# Designing a minibinder against a DUF3800 domain-containing protein

The target is a DUF3800 domain-containing protein from a Pseudomonadota bacterium.

Target sequence: MIRNITVYLDDAGNESENVIRCGFIVTENDNGEETCHNDLIDQSEYSSLNDLVLDIAGIFKVNRRDILVNA

Starting binder: SPYRNNMKALIEALKNGEEIPLEDIMLFLDVAAQAGLTEDEVRKHLRDVYGLSDKEVDEYAEQFLKAAALYERTKGKGKELKAAKKAANQ

In silico complex, binder last:
């Protein structure tokens, strides 16, 4: 199943830095195969990184510990 | 304004030796891995800023090492994905 997730934040010039958008989500399964999910959380804006991570954990049914937030 | 919504600012702050008590310790570990902190620096931060016990520090240090290894394995892909998105917006 999914072994880990890397979340790449959208850095499209959020000048206020008051909102967070997910740019890309890359999942890696137990065989090391990677899948890019760039349309799964397409328009959601979050007020905190924790809220984003919790949503991703729920969508992919993984533990928070398996998610890396990558700048 | 708080750092919590700006990963790049958090990374730069830790590189500069600032002590930033993030509410989410797991997020701190991700930031520390990307800032290039050593395990010893992370252990010191966990004790000094979060006040954790020796056992808790050992457990979080293990999680830090996992985050650092994953970051090293994946940091090139992040650059590729961002470059591809920027080119598509041209």

All the structures and binding effects here are computed, and none has been measured.

## Around the target's Tyr8 and Asp11

We begin with Asn6Asp and Thr74Leu. This mutant is predicted to destabilize the complex severely relative to the parent sequence, meaning the best design so far. The binder's Asn6 only grazes the target's Glu17, while Thr74, in helix 4, hydrogen-bonds through its backbone to the target's Tyr8. The mutant has no reliable placement, so we cannot tell which edit is responsible.

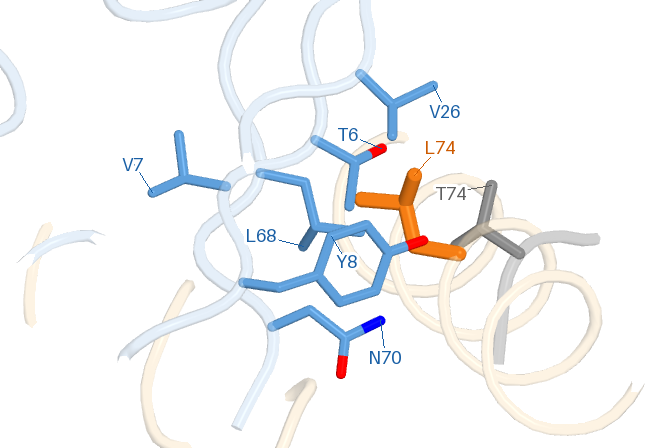
Thr74Leu is laid onto the parent's pose near the target's Thr6, Tyr8 and Asn70, with the old side chain gray, the new one orange and target residues blue. Here and below, any dashes link polar atoms that lie close in one sampled model; the discussion ignores those that don't recur across predictions.

Next come Asn6Tyr and Lys82Trp, and the prediction is essentially unchanged. Tyr6 finds no lasting partner. In helix 4, Lys82 gives up a salt bridge to the target's Asp11 and a hydrogen bond to its Ala71 backbone, while the tryptophan lies against Asp10, Asp11, Gly23 and Phe24. Broad surface contact may compensate for the lost charge pair. The parent sequence stays.

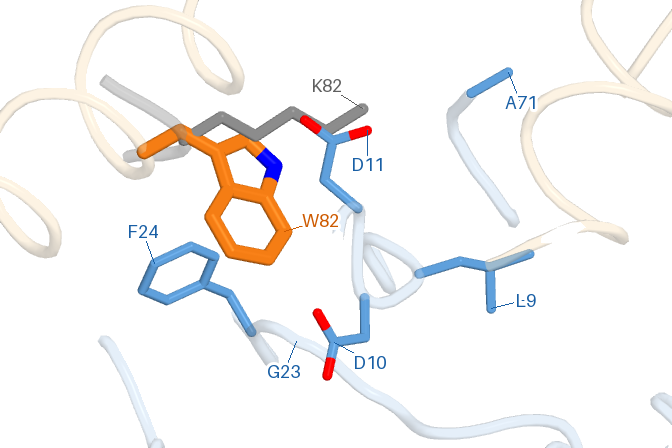
Lys82Trp is shown with the target's Asp10, Asp11, Gly23 and Phe24.

## The target's C-terminal strand and its neighbors

With Gln34Asn, in helix 2, the modelled interface improves. Glutamine hydrogen-bonds to the backbone of the target's Val69 and Ala71 and rests against Asn70. Asparagine, one methylene shorter, keeps the hydrogen bonds and drops the Asn70 contact. Perhaps the less flexible amide makes the same bonds with a neater fit. This mutant becomes the parent sequence.

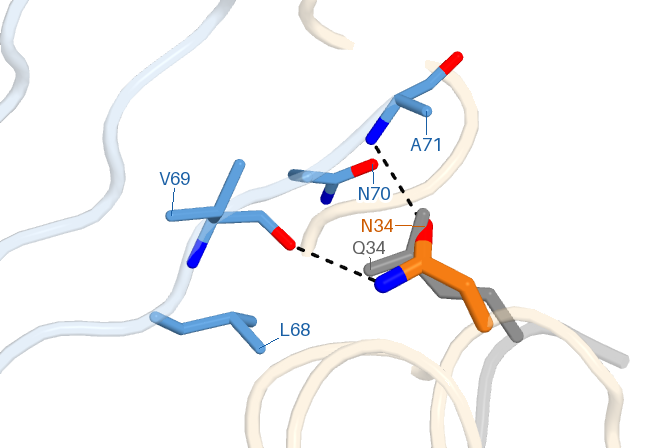
Gln34Asn is shown beside the target's Val69, Asn70 and Ala71.

Thr74Asp with Gly78Met comes out far behind in the prediction. In the current parent, Thr74 hydrogen-bonds to the target's Asn70 as well as Tyr8, and Gly78, a helical turn later, just brushes Tyr8. The mutant yields no dependable structure. A charge at this close approach could be costly, and so could a long side chain where glycine leaves room.

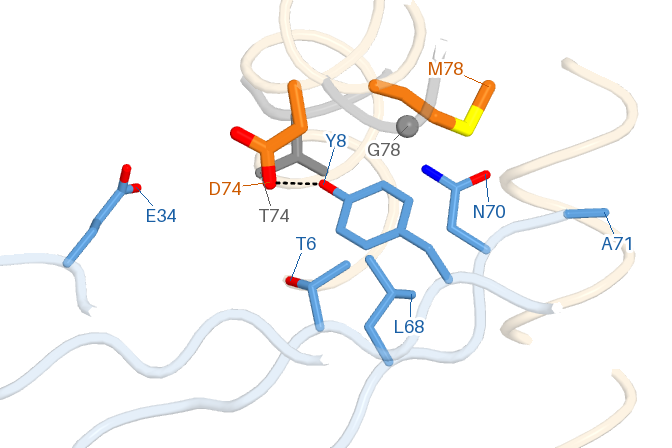
Thr74Asp and Gly78Met are shown near the target's Thr6, Tyr8 and Asn70.

The pair Asp30Glu and Leu70Asn is computed to be strongly unfavorable. Asp30, in helix 2, forms a salt bridge with the target's Arg64, touches Leu68 and hydrogen-bonds to the Val69 backbone. The binder's Leu70, in helix 4, covers the target's Asn4 and Leu68. The mutant's position is uncertain, but a longer acid might spoil the bonding geometry, and asparagine offers little hydrophobic surface.

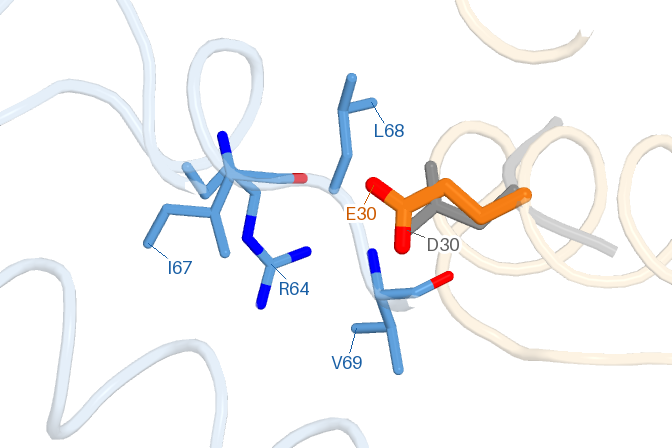
Asp30Glu is shown with the target's Arg64, Leu68 and Val69.

## The face along helix 4

For Arg73Asn with Gly78Val, the modelled interface deteriorates sharply, leaving no trustworthy pose. The binder's Arg73 sits near the like charge of the target's Arg3, but also pairs with Glu28. Asparagine would remove both the repulsion and the salt bridge, while valine adds branched bulk near the target's Tyr8. Either edit could be responsible.

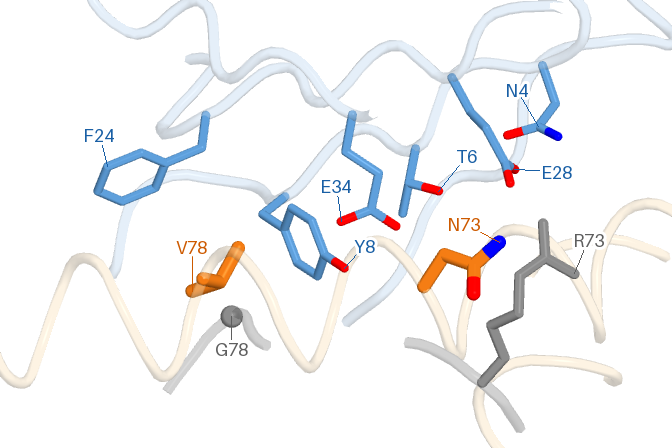
Arg73Asn and Gly78Val are laid onto the parent's pose near the target's Tyr8, Phe24 and Glu28.

## The binder's N-terminal end

Met7Phe, in helix 1, comes out level in the prediction. Methionine nestles against the target's Leu49, Val69 and Ala71, and phenylalanine keeps these partners and also reaches Leu9. This hydrophobic patch seems to accept either a flexible chain or a ring. We keep methionine.

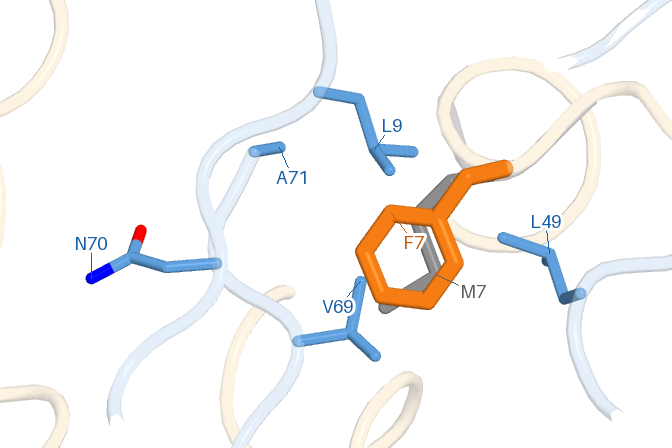
Met7Phe is shown among the target's Leu9, Leu49, Val69 and Ala71.

A turn further along, Ile11Val is computed to be neutral. Both side chains only skim the target's Ala71, so trimming a methyl group probably takes little from the interface. The parent sequence stands.

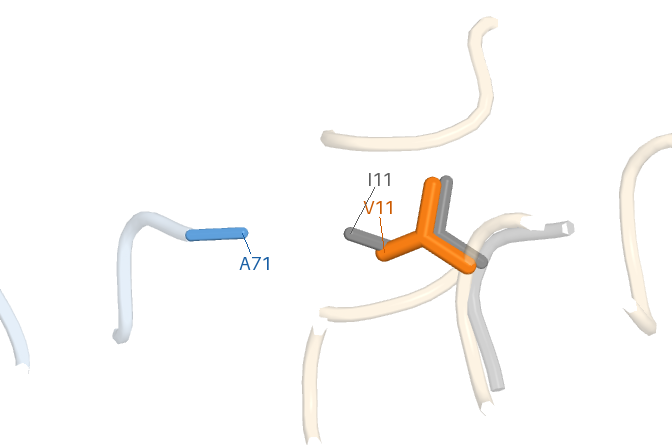
Ile11Val is shown next to the target's Ala71.

Asn5His with Lys82Arg is expected to bind about as well as the parent sequence, and is set aside. In the binder's opening loop, Asn5 touches the target's Ile20 and hydrogen-bonds to the Ser47 backbone. Histidine keeps Ile20 but bonds to Asn18 instead. Lys82 merely leans on the target's Asp11 in this parent, whereas arginine adds a salt bridge there and a hydrogen bond to the Leu9 backbone. Extra contacts need not improve a prediction.

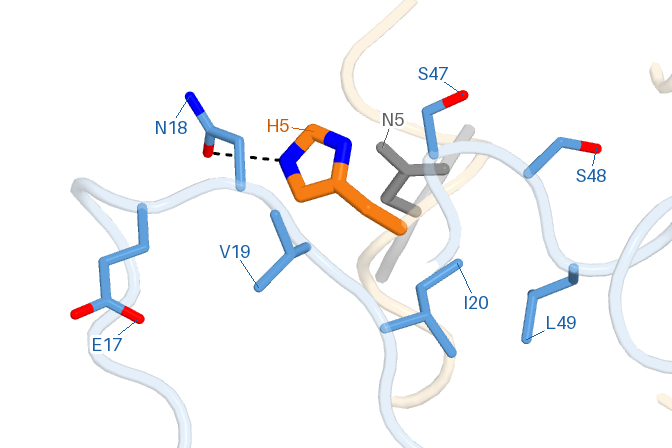
Asn5His is shown with the target's Asn18, Ile20 and Ser47.

## The target's stretch from Arg64 to Ala71

Asn34Leu is predicted to destabilize the complex greatly. Leucine is close to asparagine in size and touches the target's Asn70, but its side chain cannot hydrogen-bond, and the links to the Val69 and Ala71 backbone disappear. The binder's Thr74 also loses its bond to Tyr8. Since glutamine and asparagine both make the Val69 and Ala71 bonds, this single edit suggests that the amide is what matters.

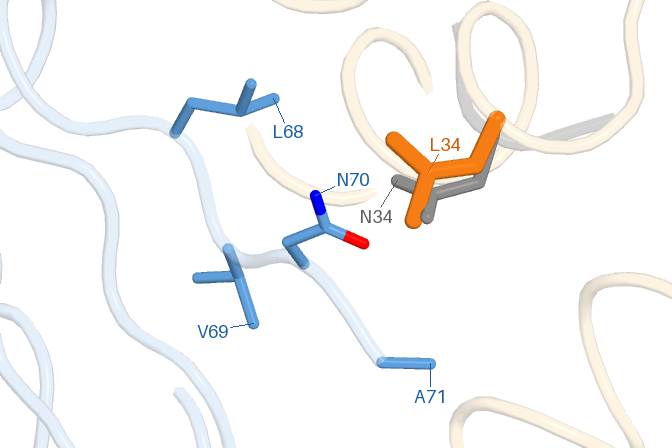
Asn34Leu is shown against the target's Val69, Asn70 and Ala71.

Lys66Gly with Arg73Phe is expected to be a much weaker binder, and no convincing arrangement emerges. In the parent sequence, these helix 4 residues form salt bridges, Lys66 with the target's Asp66 and Arg73 with its Glu28. Neither replacement is charged, and glycine may also loosen the helix.

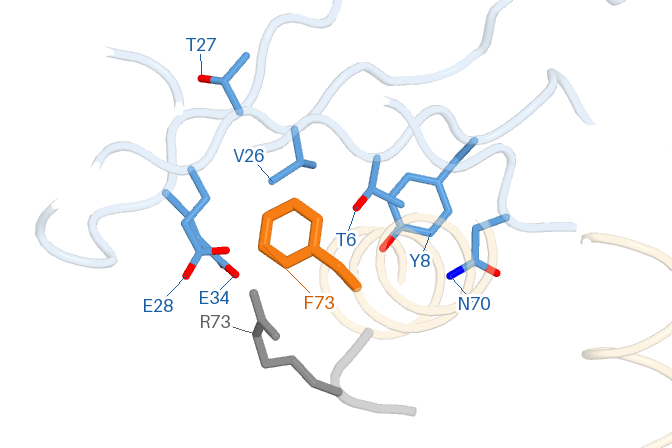
Arg73Phe is laid onto the parent's pose near the target's Val26, Glu28 and Glu34.

Met26Asp and Asp30Asn, both in helix 2, leave the prediction about where it is. Met26 lies along the target's Arg64 and Arg65, while aspartate touches only Arg64. Asn30 loses the Arg64 salt bridge but preserves the Leu68 contact and the hydrogen bond to the Val69 backbone. That bond may matter more than the charge, although the new acid at position 26 could be compensating. Neither edit is kept.

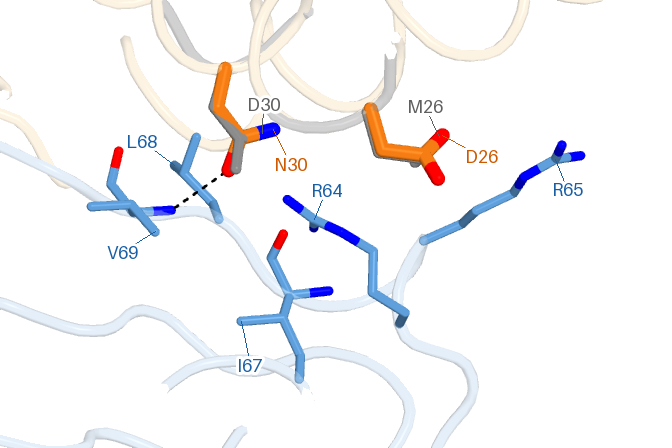
Asp30Asn and Met26Asp are shown with the target's Arg64, Arg65, Leu68 and Val69.

Ala67Gln together with Lys85Arg is predicted to stabilize the complex. In helix 4, Ala67 hardly reaches the target's Leu68, whereas glutamine hydrogen-bonds to the Ile67 backbone. Further down the helix, arginine retains lysine's contact with the target's Phe24 and adds a hydrogen bond to the Gly23 backbone. The binder's Gln63 also gains a bond to the Arg65 backbone. Longer polar side chains plausibly reach unused backbone groups, though we cannot divide the credit. Both edits enter the parent sequence.

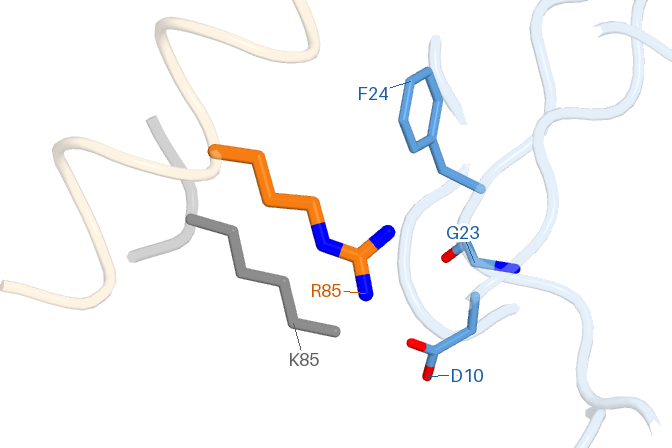
Lys85Arg is shown beside the target's Asp10, Gly23 and Phe24.

Asp30Ala with Asn34Arg is computed to be highly unfavorable. In the parent, both positions hydrogen-bond to the target's Val69 backbone, and Asn34 also holds Ala71. The mutant cannot be placed with confidence. Alanine has no polar side chain to offer, and arginine may be too long for a site that suits an amide.

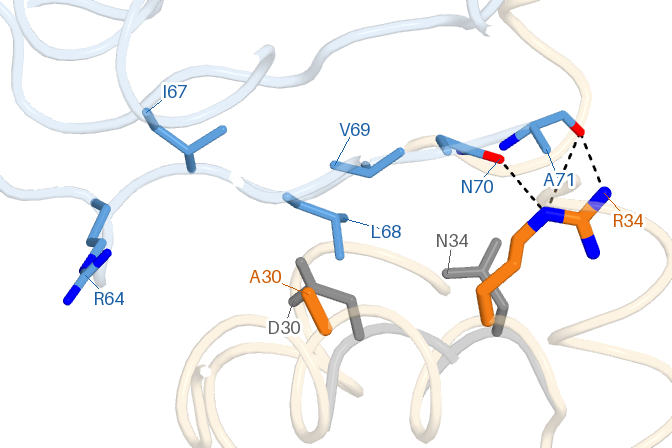
Asp30Ala and Asn34Arg are shown with the target's Arg64, Val69 and Ala71.

With Lys66Ile and Thr74Ile, the mutant falls far behind in the prediction. Ile66 loses the salt bridge to the target's Asp66 and finds no replacement. Ile74 presses against the target's Thr6, Tyr8, Leu68 and Asn70, which threonine only brushes in this parent. Meanwhile, the binder's Leu70 and Tyr71 lose contact with Leu68, so the added bulk may be wedging the helix away.

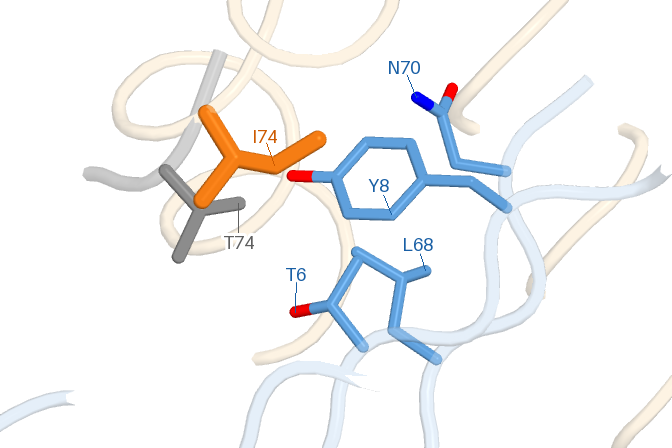
Thr74Ile is shown among the target's Thr6, Tyr8, Leu68 and Asn70.

Arg4Val with Gln63Arg makes no appreciable difference to the modelled interface, and we keep the parent. The binder's loop position 4 is marginal with either residue, just skirting the target's Leu49. In helix 4, Arg63 still lies against the target's Arg65, but loses glutamine's backbone hydrogen bond and brings like charges together. The contacts do not clearly explain why this is tolerated.

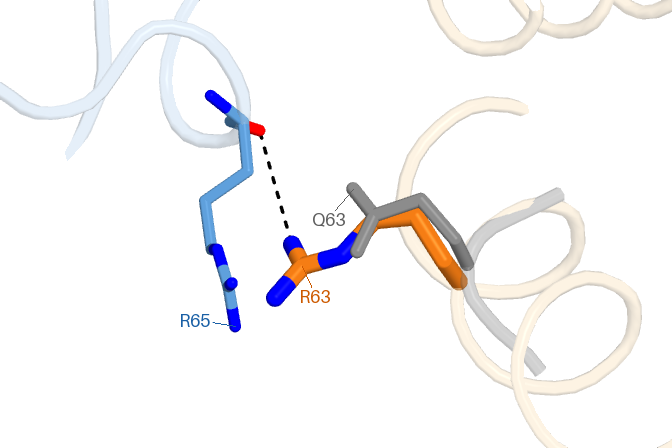
Gln63Arg is shown next to the target's Arg65.

The combination of Asp30Leu and Gln63Glu is expected to be a far weaker binder. Leu30 touches the target's Val69 but loses the backbone hydrogen bond, the Arg64 salt bridge and the Leu68 contact. Glu63 scarcely meets the target's Arg65, despite their opposite charges. Because the preceding mutant tolerates losing the Gln63 bond, suspicion falls more on position 30, though neither edit is isolated.

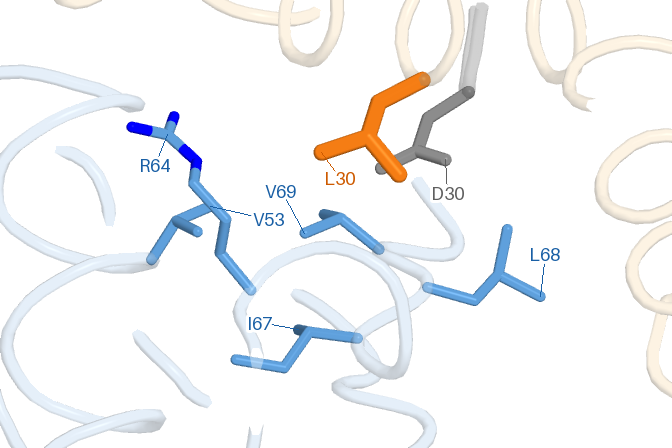
Asp30Leu is shown with the target's Arg64, Leu68 and Val69.

Under Asp30Val and Arg85Gln, the modelled interface deteriorates badly, and the binder adopts a different pose. Val30 meets the target's Leu49 in place of Arg64, Leu68 and Val69. Gln85 touches Phe24 and Asn38 but lacks arginine's bond to Gly23. Losing polar anchors on both helices may be what lets the binder shift.

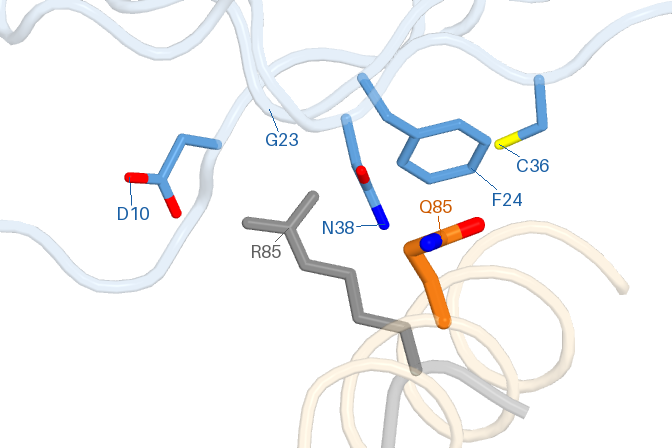
Arg85Gln is shown near the target's Gly23, Phe24 and Asn38.

## The binder's periphery

Glu23Arg with Lys55Ser comes out ahead in the prediction. Neither position, one in a loop and one in helix 4, has a persistent target contact before or after. Elsewhere, Thr74 regains its hydrogen bond to the target's Asn70 and Leu81 its contact with Tyr8, while Lys82 loses a bond to the Ala71 backbone. These shifts do not readily explain the gain, which may be indirect. Both edits are carried forward.

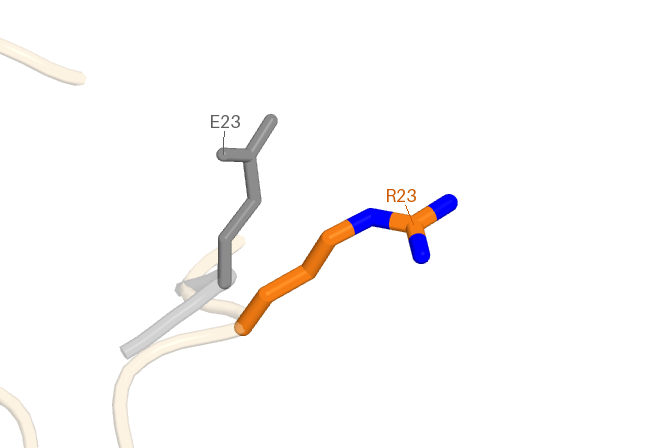
Glu23Arg is shown with no target residue close enough to be drawn.

## What this target wants from a binder

That last mutant is the best design overall, carrying Glu23Arg, Gln34Asn, Lys55Ser, Ala67Gln and Lys85Arg. It is expected to be a much stronger binder than the starting design, and its interface is modelled with confidence.

Final binder: SPYRNNMKALIEALKNGEEIPLRDIMLFLDVAANAGLTEDEVRKHLRDVYGLSDSEVDEYAEQFLKQAALYERTKGKGKELKAARKAANQ

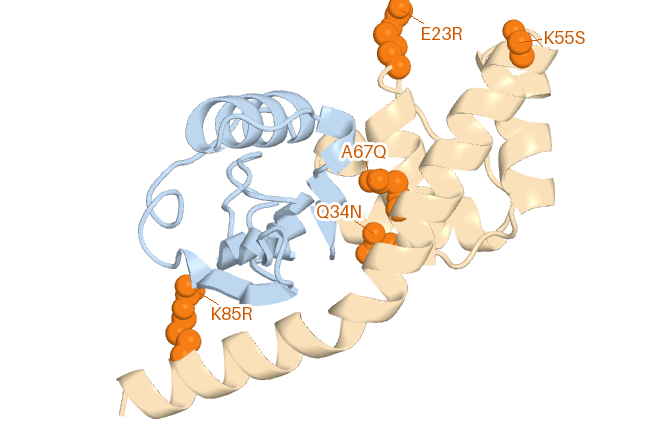
The whole final complex is shown with the target pale blue, the binder pale orange and the side chains that differ from the start as orange spheres.

Above all, the predictions favor polar side chains that bond to the target's backbone. Binder position 34 wants an amide, preferably asparagine, for the target's Val69 and Ala71. Position 30 appears to want a short polar group for Val69, either aspartate or, at least alongside Asp26, asparagine. Gln67 and Arg85, favored as a pair, extend this pattern to the target's Ile67 and Gly23.

Hydrophobic support comes from methionine or phenylalanine at binder position 7, against the target's Leu9 and Val69, from Leu70 against Leu68, and from Leu81 against Tyr8 and Phe24. Binder positions 4, 5, 11 and 82 tolerate some variation.

The predictions argue against leucine at position 34 and hydrophobic residues at position 30. They also favor keeping the binder's Thr74 and Gly78 small, and Lys66 and Arg73 positive for the target's Asp66 and Glu28. Apart from position 34, these cautions rest on paired edits, so they are less certain.